Reshaping a nanobody against a bacterial glutathione S-transferase

The surface covered by this nanobody is a patch of helices and neighboring loops on a glutathione S-transferase family protein from Alphaproteobacteria. Structures and binding effects alike are computed, from a model's assessment of the interface, and none is measured.

Target sequence: MALELYHHPQSTCSQKVRICLAEKRIPWVGRVVDIARRENLSPEYLAINPNGVVPALLHDGRAVIESAVMCQYLDELHPRAPRLTPADAVARAAMRAWLCFIDEVPSMAVRVASFQGVFLPHFQAMSQREYDDFVSANILRKIFFRRMGRGGFNQDEYDGAIEQLELTLERMERALAGHAWLVSDQFTIADICMAPLIVRMEDLGMAGRWADRAHVQSWYGRMRARPSFAEAFPEGARISRHKPGLPGGGEDRGPARAERGG

Starting nanobody: EVQLQESGGGLVQAGGSLRLSCAASGSIADALAVGWYRQAPGKQREVVAVIVGFGFISYVDSVKGRFTISRDNAKNTVYLQMNSLKPEDTAVYYCNVITAGRGRRNEWGKGTLVTVSS

Here is the predicted structure of the unmutated complex.
């Protein structure tokens, strides 16, 4: 039985799934997708994930897409490892509400900040024709790239993204005042899916935004202390660190081999 | 704060080569992006070459195949190897580093003049 993860080390959504795999102690085979050479938009990859993004999870050749869905799938598939989904129905609904919020709000906001703050020069090196072709090939993110253009987001658009990140931190601070993790005192998929976004914010130099949010600070400390965190963020996995020689298609492996009941 | 100092500019004949260096006063190991930009007389500053995350190494079309950007984190230095130089490459070349870890900072060098004679 083979689990294969099509991913990129620096992809926040890929990092969610890698944390989940490490927490569940699930062995997996990694397929690194060369985003810089647009392998994610190749006909071969689109046959696996028609959204043209990473990650994609293959279980015995059958694709599961959407990173939060993958995490829930992996938790259900391996019930003997620590459960990452609350048994209580109301808490479980709260977890799922966090997952929707994460995908809709901080994920989008972090993308705006990342592209405006770091990646824009790559697109500015393109001619307008090259940029238009890139946008045409990018079905999932077409509106995002049309708004960004080669010139970048305007100040109002950038400020709006920052406001959404502040909303995210405030919502986290409020939730964490009453319990150790986002949903309850149980560590769940909500924590897993939030962590890569906080890591990306740190990489973008935004750690000062939670300097006066003691509960977020403590939560992030607990996240970083988990063995799964170190396993999900190997050398080169953060955009603040160069990883030389990582072309698309390279094989890697999950950090630990696990047995059933393990 | 990181200070950047370019060197290696000068006068060169068309078809020649130069290697620009950009020495940083502090660590660039946490750099989010490194790049070279240029400004020709009477023109706006333009991107020449950049290294950013996800393995993106990008060049403006006019220099593709002729220029190579690289970085040496141990020496806190960014390089631009310029081969097959043309008169239209004449410009002041600026190093740019975007740093992280203590807050995002967009750092620029003071520039080095490259003149390519026909």
């Amino acid at each position: 039985m083979a689990l294969e993860l099509y991913h990129h080390p620096q992809s926040t959504c890929s990092q969610k799934v890698r944390i989940c795999l490490a927490e569940k102690r699930i062995p997996w085979v990694g397929r690194v997708v060369d985003i810089a050479r647009r392998e994610n938009l190749s006909p071969e990859y689109l046959a696996i994930n028609p959204n043209g993004v990473v990650p994609a999870l293959l279980h015995d050749g059958r694709a599961v897409i959407e990173s939060a869905v993958m995490c829930q799938y992996l938790d259900e598939l391996h019930p003997r490892a620590p459960r990452l989904t609350p048994a209580d129905a109301v808490a479980r609904a709260a977890m799922r509400a966090w997952l929707c919020f994460i995908d809709e709000v901080p994920s989008m906001a972090v993308r705006v900040a990342s592209f405006q703050g770091v990646f824009l020069p790559h697109f500015q090196a393109m001619s307008q024709r090259e940029y238009d072709d890139f946008v045409s090939a990018n079905i999932l993110r077409k509106i995002f790239f049309r708004r960004m253009g080669r010139g970048g987001f305007n100040q109002d658009e950038y400020d709006g993204a920052i406001e959404q990140l502040e909303l995210t931190l405030e919502r986290m601070e409020r939730a964490l005042a009453g319990h150790a993790w986002l949903v309850s005192d149980q560590f769940t998929i909500a924590d897993i899916c939030m962590a890569p976004l906080i890591v990306r914010m740190e990489d973008l130099g935004m750690a000062g935004r939670w300097a006066d949010r003691a509960h977020v600070q403590s939560w992030y400390g607990r996240m970083r202390a988990r063995p799964s965190f170190a396993e999900a963020f190997p050398e080169g996995a953060r955009i603040s660190r160069h990883k030389p020689g990582l072309p698309g298609g390279g094989e890697d492996r999950g950090p630990a081999r696990a047995e059933r009941g393990g | 704060e990181v200070q950047l100092q370019e060197s290696g500019g000068g006068l060169v004949q068309a078809g020649g080569s130069l290697r620009l260096s950009c020495a940083a006063s502090g660590s660039i190991a946490d750099a989010l992006a490194v790049g070279w930009y240029r400004q020709a007389p009477g023109k706006q500053r333009e991107v020449v070459a950049v290294i950013v995350g996800f393995g993106f190494i990008s060049y403006v079309d006019s220099v593709k195949g002729r220029f190579t950007i690289s970085r040496d984190n141990a020496k806190n230095t960014v390089y631009l190897q310029m081969n097959s130089l043309k008169p239209e490459d004449t410009a002041v070349y600026y190093c740019n580093v975007i740093t992280a870890g203590r807050g995002r900072r967009n750092e620029w060098g003071k520039g080095t003049l490259v003149t390519v004679s026909s």

Residues are numbered sequentially along each chain, without an antibody numbering scheme. The nanobody's CDR2 loop lies across the target's Gln10, Ile35 and the helix bearing Phe119 and His122, with CDR1 and CDR3 alongside. Each step makes one substitution in the parent sequence, meaning the best design so far.

For Gly55Leu, in CDR2, the computed result is weaker binding. Glycine only grazes the target's Ala36, whereas leucine rests against its His8. The nanobody shifts, and its Phe54 gains target Arg241 but loses His8, Ser11 and a backbone hydrogen bond to Gln10. The bulky side chain may be hard to accommodate here, and glycine stays.

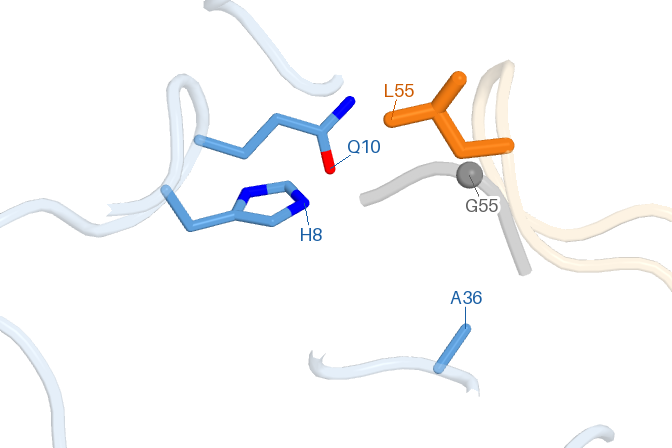
Gly55Leu beside target His8, Gln10 and Ala36, with the old side chain in gray, the new one in orange and target residues in blue. Only one of the repeated predictions is pictured each time, with dashes for its possible hydrogen bonds; the text counts only contacts that most of the models share.

As a result of Phe56Lys, also in CDR2, predicted affinity falls sharply. Phenylalanine lies against the target's Ile35, Ala36 and His122, but with lysine the model finds no reliable binding arrangement. A flexible, charged chain is probably a poor replacement for a ring on this largely nonpolar surface.

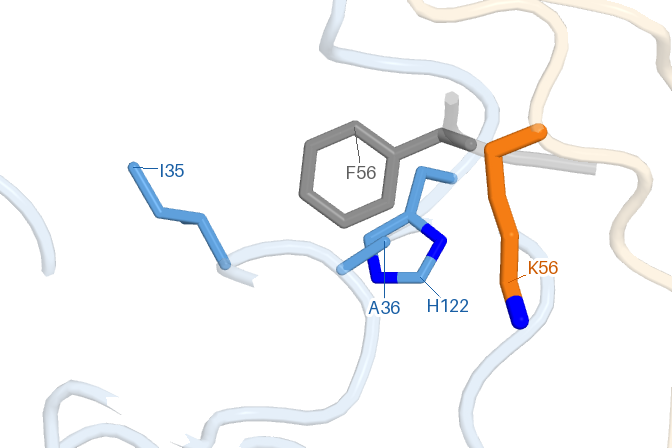
Phe56Lys with target Ile35, Ala36 and His122.

Applied to the parent sequence, Phe56Trp is predicted to favor binding. With a shift in pose, tryptophan keeps phenylalanine's partners, reaches the target's Phe115, Phe119 and Phe123, and hydrogen bonds to its His122. The broader ring, with its NH donor, seems well suited to this aromatic cluster. Trp56 is carried forward.

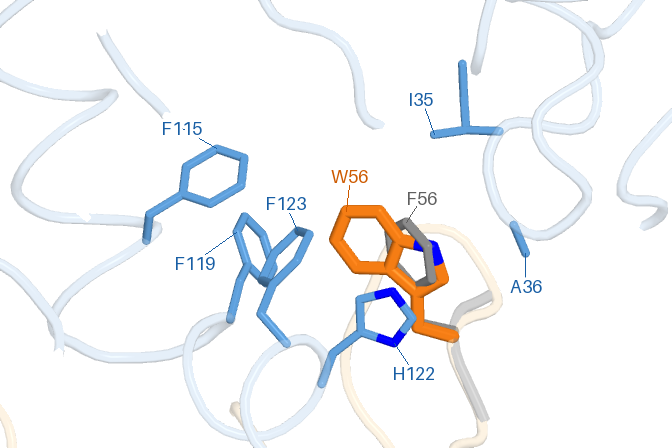
Phe56Trp among target Ile35, Ala36, Phe115, Phe119, His122 and Phe123.

For Gly53Ala, in the same loop, the calculation gives tighter binding. Glycine only brushes the target's Gln10 and Phe119, while alanine settles against Phe119 and Ile239. The pose adjusts and the nanobody's Val52 leaves Phe119, but the added methyl group plausibly compensates by filling a small hydrophobic gap. Ala53 joins the parent sequence.

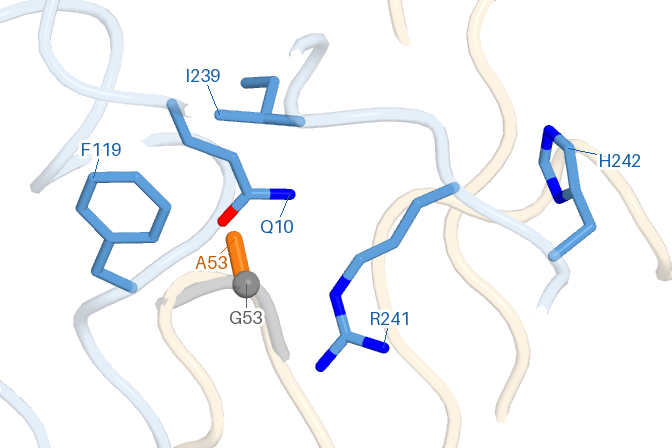
Gly53Ala near target Gln10, Phe119 and Ile239.

With Ala53Tyr, much of the predicted affinity is lost. Alanine's snug contact with target Phe119 and Ile239 gives way to a complex that cannot be modelled with confidence. A space that welcomes a methyl group apparently has no room for a phenol ring, so alanine remains.

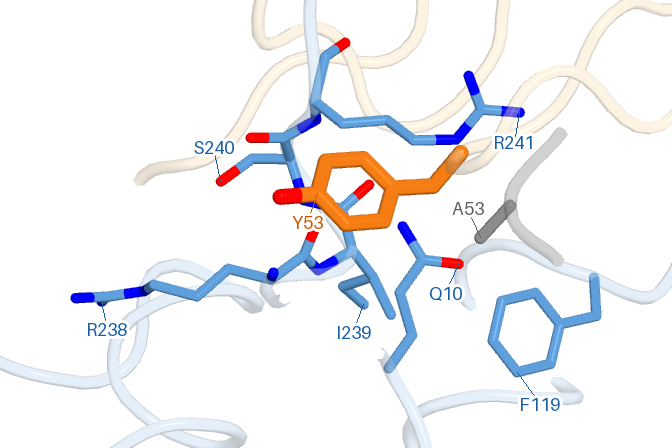
Ala53Tyr laid onto the parent's pose, near target Gln10, Phe119 and Ile239.

In the model, Ser58Arg, further along CDR2, strongly disfavors binding. Serine touches and hydrogen bonds to the target's His122. Arginine keeps the touch, reaches Ala125 and forms a salt bridge with Glu130, but loses that hydrogen bond. The nanobody also moves, drawing its Phe54 away from target His8 and Gln10. The new contacts appear not to repay the disruption, and serine stays.

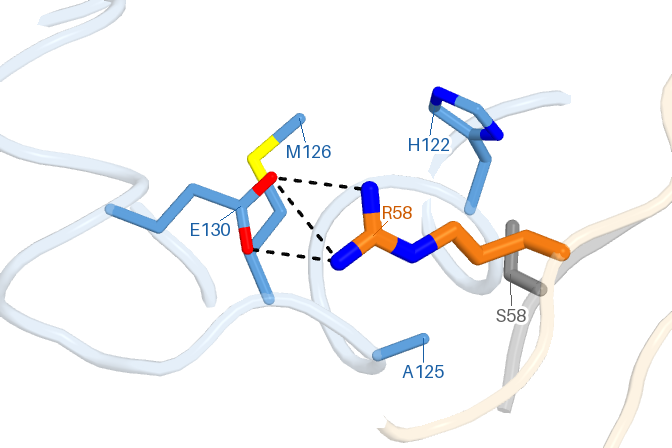
Ser58Arg with target His122, Ala125, Met126 and Glu130.

The computed effect of Ala100Phe, in CDR3, is weaker binding. Alanine skims the target's Asp203, Leu204 and Gly205, whereas phenylalanine presses on Val118, Leu204 and Gly205 as the pose changes. The added packing does not explain the decline, and the substitution is dropped.

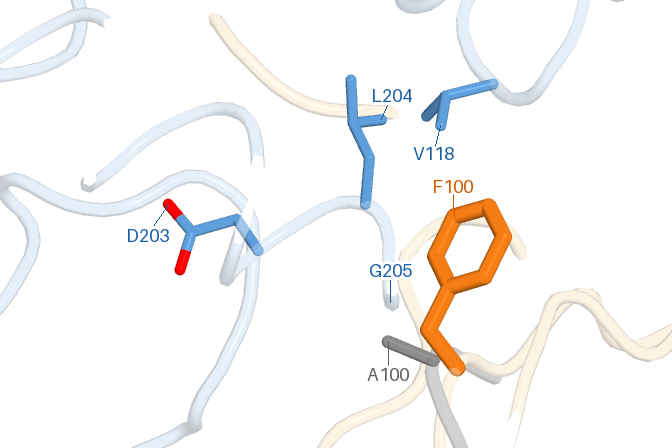
Ala100Phe with target Val118, Asp203, Leu204 and Gly205.

After Gly55Ala, predicted affinity is neither gained nor lost. Alanine makes no lasting contact where glycine grazed target Ala36. In the shifted pose, the nanobody's Phe54 leaves target His8 and Gln10, while its Ala53 takes over the backbone hydrogen bond to Gln10 and its Val52 gains Val118 and Phe119. These exchanges may offset one another, making a small residue more tolerable than leucine. Glycine is retained.

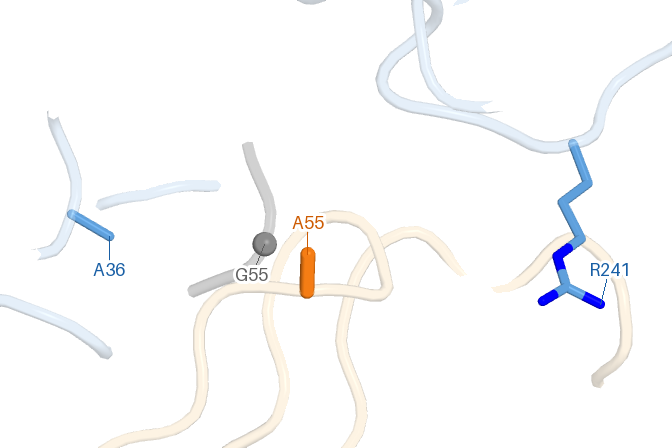
Gly55Ala near target Ala36 and Arg241.

Introduced into the parent sequence, Val50Ile is expected to disfavor binding strongly. This CDR2 valine sits on the target's Pro121. Isoleucine adds His122, and the nanobody's Val52 regains target Phe119. Crowding near His122 is conceivable, but the contacts do not account for so large a penalty. Valine is kept.

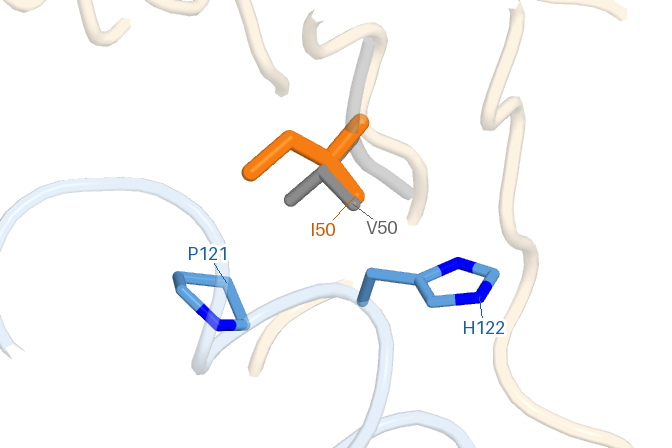
Val50Ile against target Pro121 and His122.

For Tyr59Phe, at the end of CDR2, computed binding is essentially unaltered. Tyrosine hardly reaches the target's Ala125, and in a shifted pose phenylalanine meets Ala258 in its C-terminal tail, while the nanobody's Ser58 loses its packing against target His122. The hydroxyl seems to matter little, and the parent sequence stands.

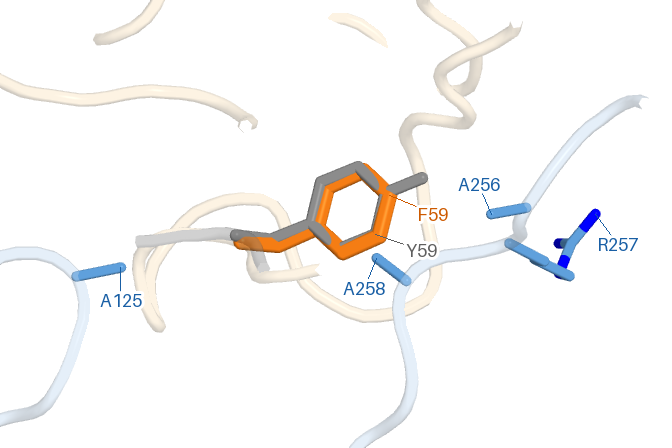
Tyr59Phe near target Ala125 and Ala258.

As a result of Arg104Ile, in CDR3, predicted affinity rises. Arginine lies against the target's Gly117 and hydrogen bonds to its backbone. Isoleucine gives up that bond, keeps the packing and adds Leu204. A compact hydrophobic group probably suits this spot better than a long charged one, and Ile104 is adopted.

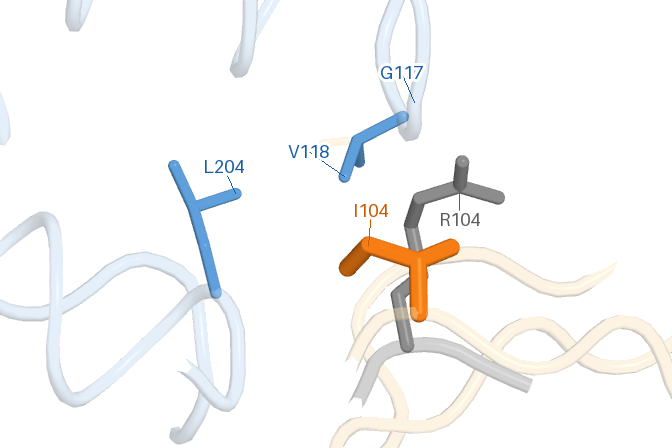
Arg104Ile with target Gly117, Val118 and Leu204.

Applied to this new parent sequence, Ile104Leu is modelled as binding-neutral. Leucine keeps the target's Gly117 and Leu204 and adds Val118, while the nanobody's Ala100 loses contact with Leu204. Nonpolar character seems to count for more than branching, and isoleucine stays.

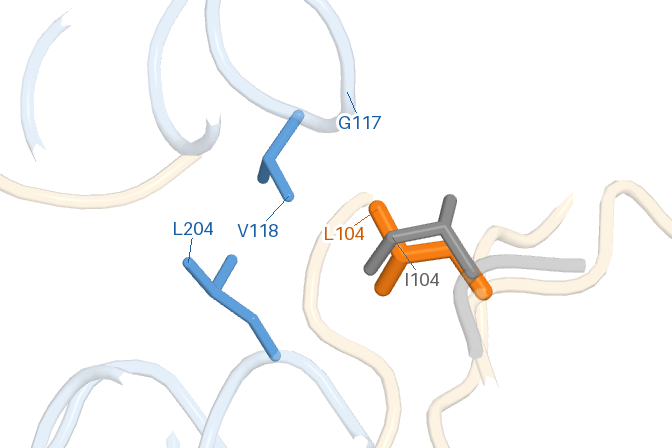
Ile104Leu with target Gly117, Val118 and Leu204.

The calculation for Ile51Val, in CDR2, shows little change in binding. Although the pose shifts, neither side chain makes persistent contact with the target, which likely explains the indifference. The substitution is not carried forward.

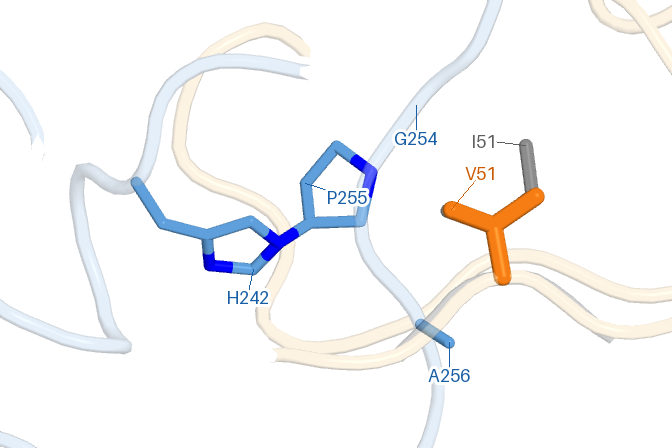
Ile51Val with target His242, Gly254, Pro255 and Ala256.

Following Ala29Gln, in CDR1, expected affinity remains about level. Alanine lightly touches the target's Arg241 and His242, and glutamine touches Ser240 and His242 just as lightly. This position appears too peripheral for the added amide to help, so alanine remains.

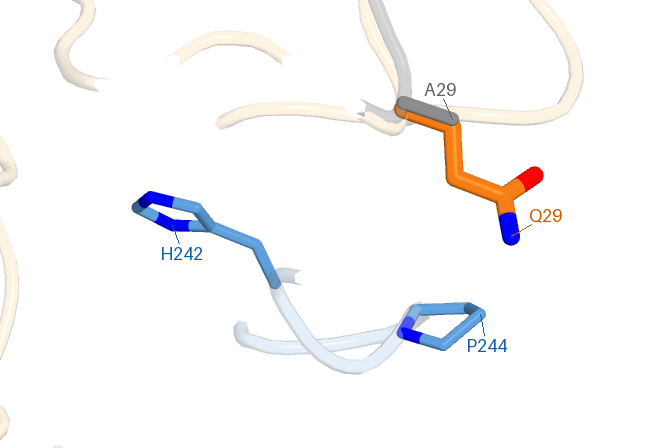
Ala29Gln near target His242 and Pro244.

Leu32Asn, also in CDR1, is predicted to disfavor binding heavily. Leucine nestles against the target's Val118, Ile239 and Ser240. Asparagine keeps only Val118 of these and hydrogen bonds to the backbone of Asp203. The nanobody shifts, and its Phe54 again leaves target His8 and Gln10. The polar contact seems a poor trade for a hydrophobic anchor, and leucine is retained.

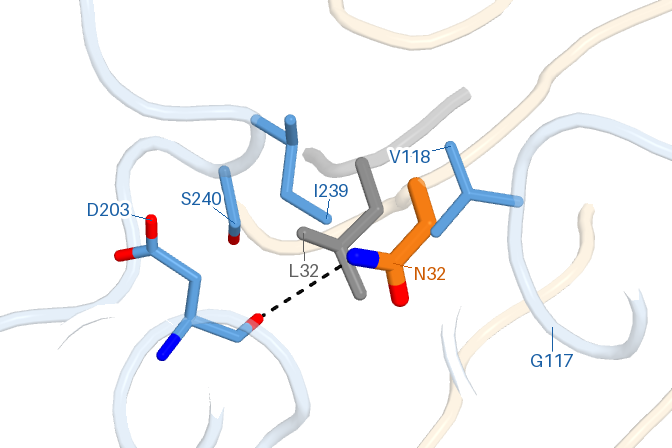
Leu32Asn with target Val118, Asp203, Ile239 and Ser240.

For Ser58Arg, now in a parent sequence containing Ile104, the computed outcome is weaker binding, though less markedly than before. Arginine again bridges to the target's Glu130 and lies along His122, Ala125 and Met126, but it also approaches the like charge of target Arg38. Both position 58 and the nanobody's Trp56 lose their hydrogen bonds to target His122. The serine bond is lost in both attempts, suggesting that it is worth more than the salt bridge.

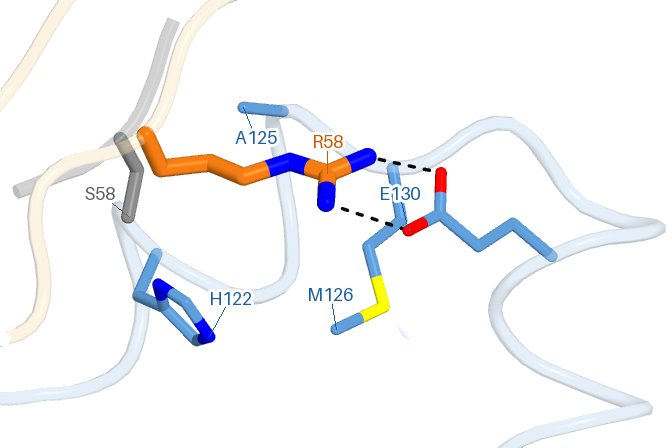
Ser58Arg in the Ile104 background, with target His122, Ala125, Met126 and Glu130.

The best design overall is Gly53Ala/Phe56Trp/Arg104Ile. Its interface is modelled with confidence, and it is predicted to bind far better than the starting nanobody.

Final sequence: EVQLQESGGGLVQAGGSLRLSCAASGSIADALAVGWYRQAPGKQREVVAVIVAFGWISYVDSVKGRFTISRDNAKNTVYLQMNSLKPEDTAVYYCNVITAGRGIRNEWGKGTLVTVSS

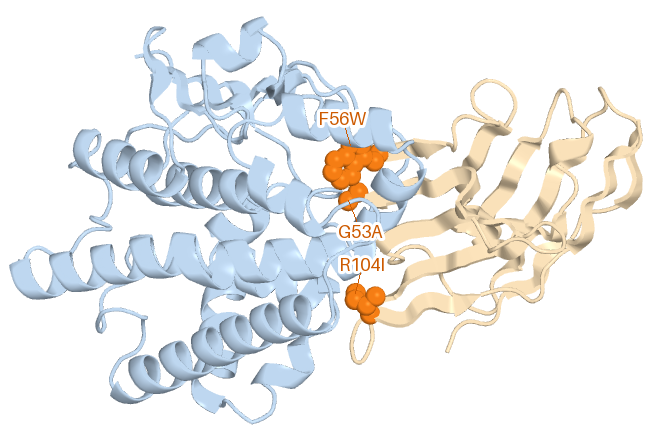
The final complex, with the target in pale blue, the nanobody in pale orange and the side chains that differ from the start as orange spheres.

Against this target, the predictions favor nonpolar side chains of carefully matched size. Nanobody position 56 does best with tryptophan, spanning the target's Ile35, Phe119, His122 and Phe123. Position 53 prefers alanine against target Phe119 and Ile239, position 32 leucine against Val118 and Ile239, and position 104 isoleucine or leucine against Gly117 and Leu204. The nanobody's Val50 on target Pro121 and its Ser58, hydrogen bonded to target His122, are best preserved. Its Phe54, never substituted, covers the target's His8, Gln10 and Ser11, while its framework Lys64 pairs with target Glu130.

The predictions discourage lysine at nanobody position 56, asparagine at 32 and arginine at 58, along with bulky residues at 53, 55 and 100 and even one extra carbon at 50. The substitutions tried at 29, 51 and 59 make little difference. Added contacts alone do not ensure better predicted binding, and each gain here comes from nonpolar packing that appears to fit the space available.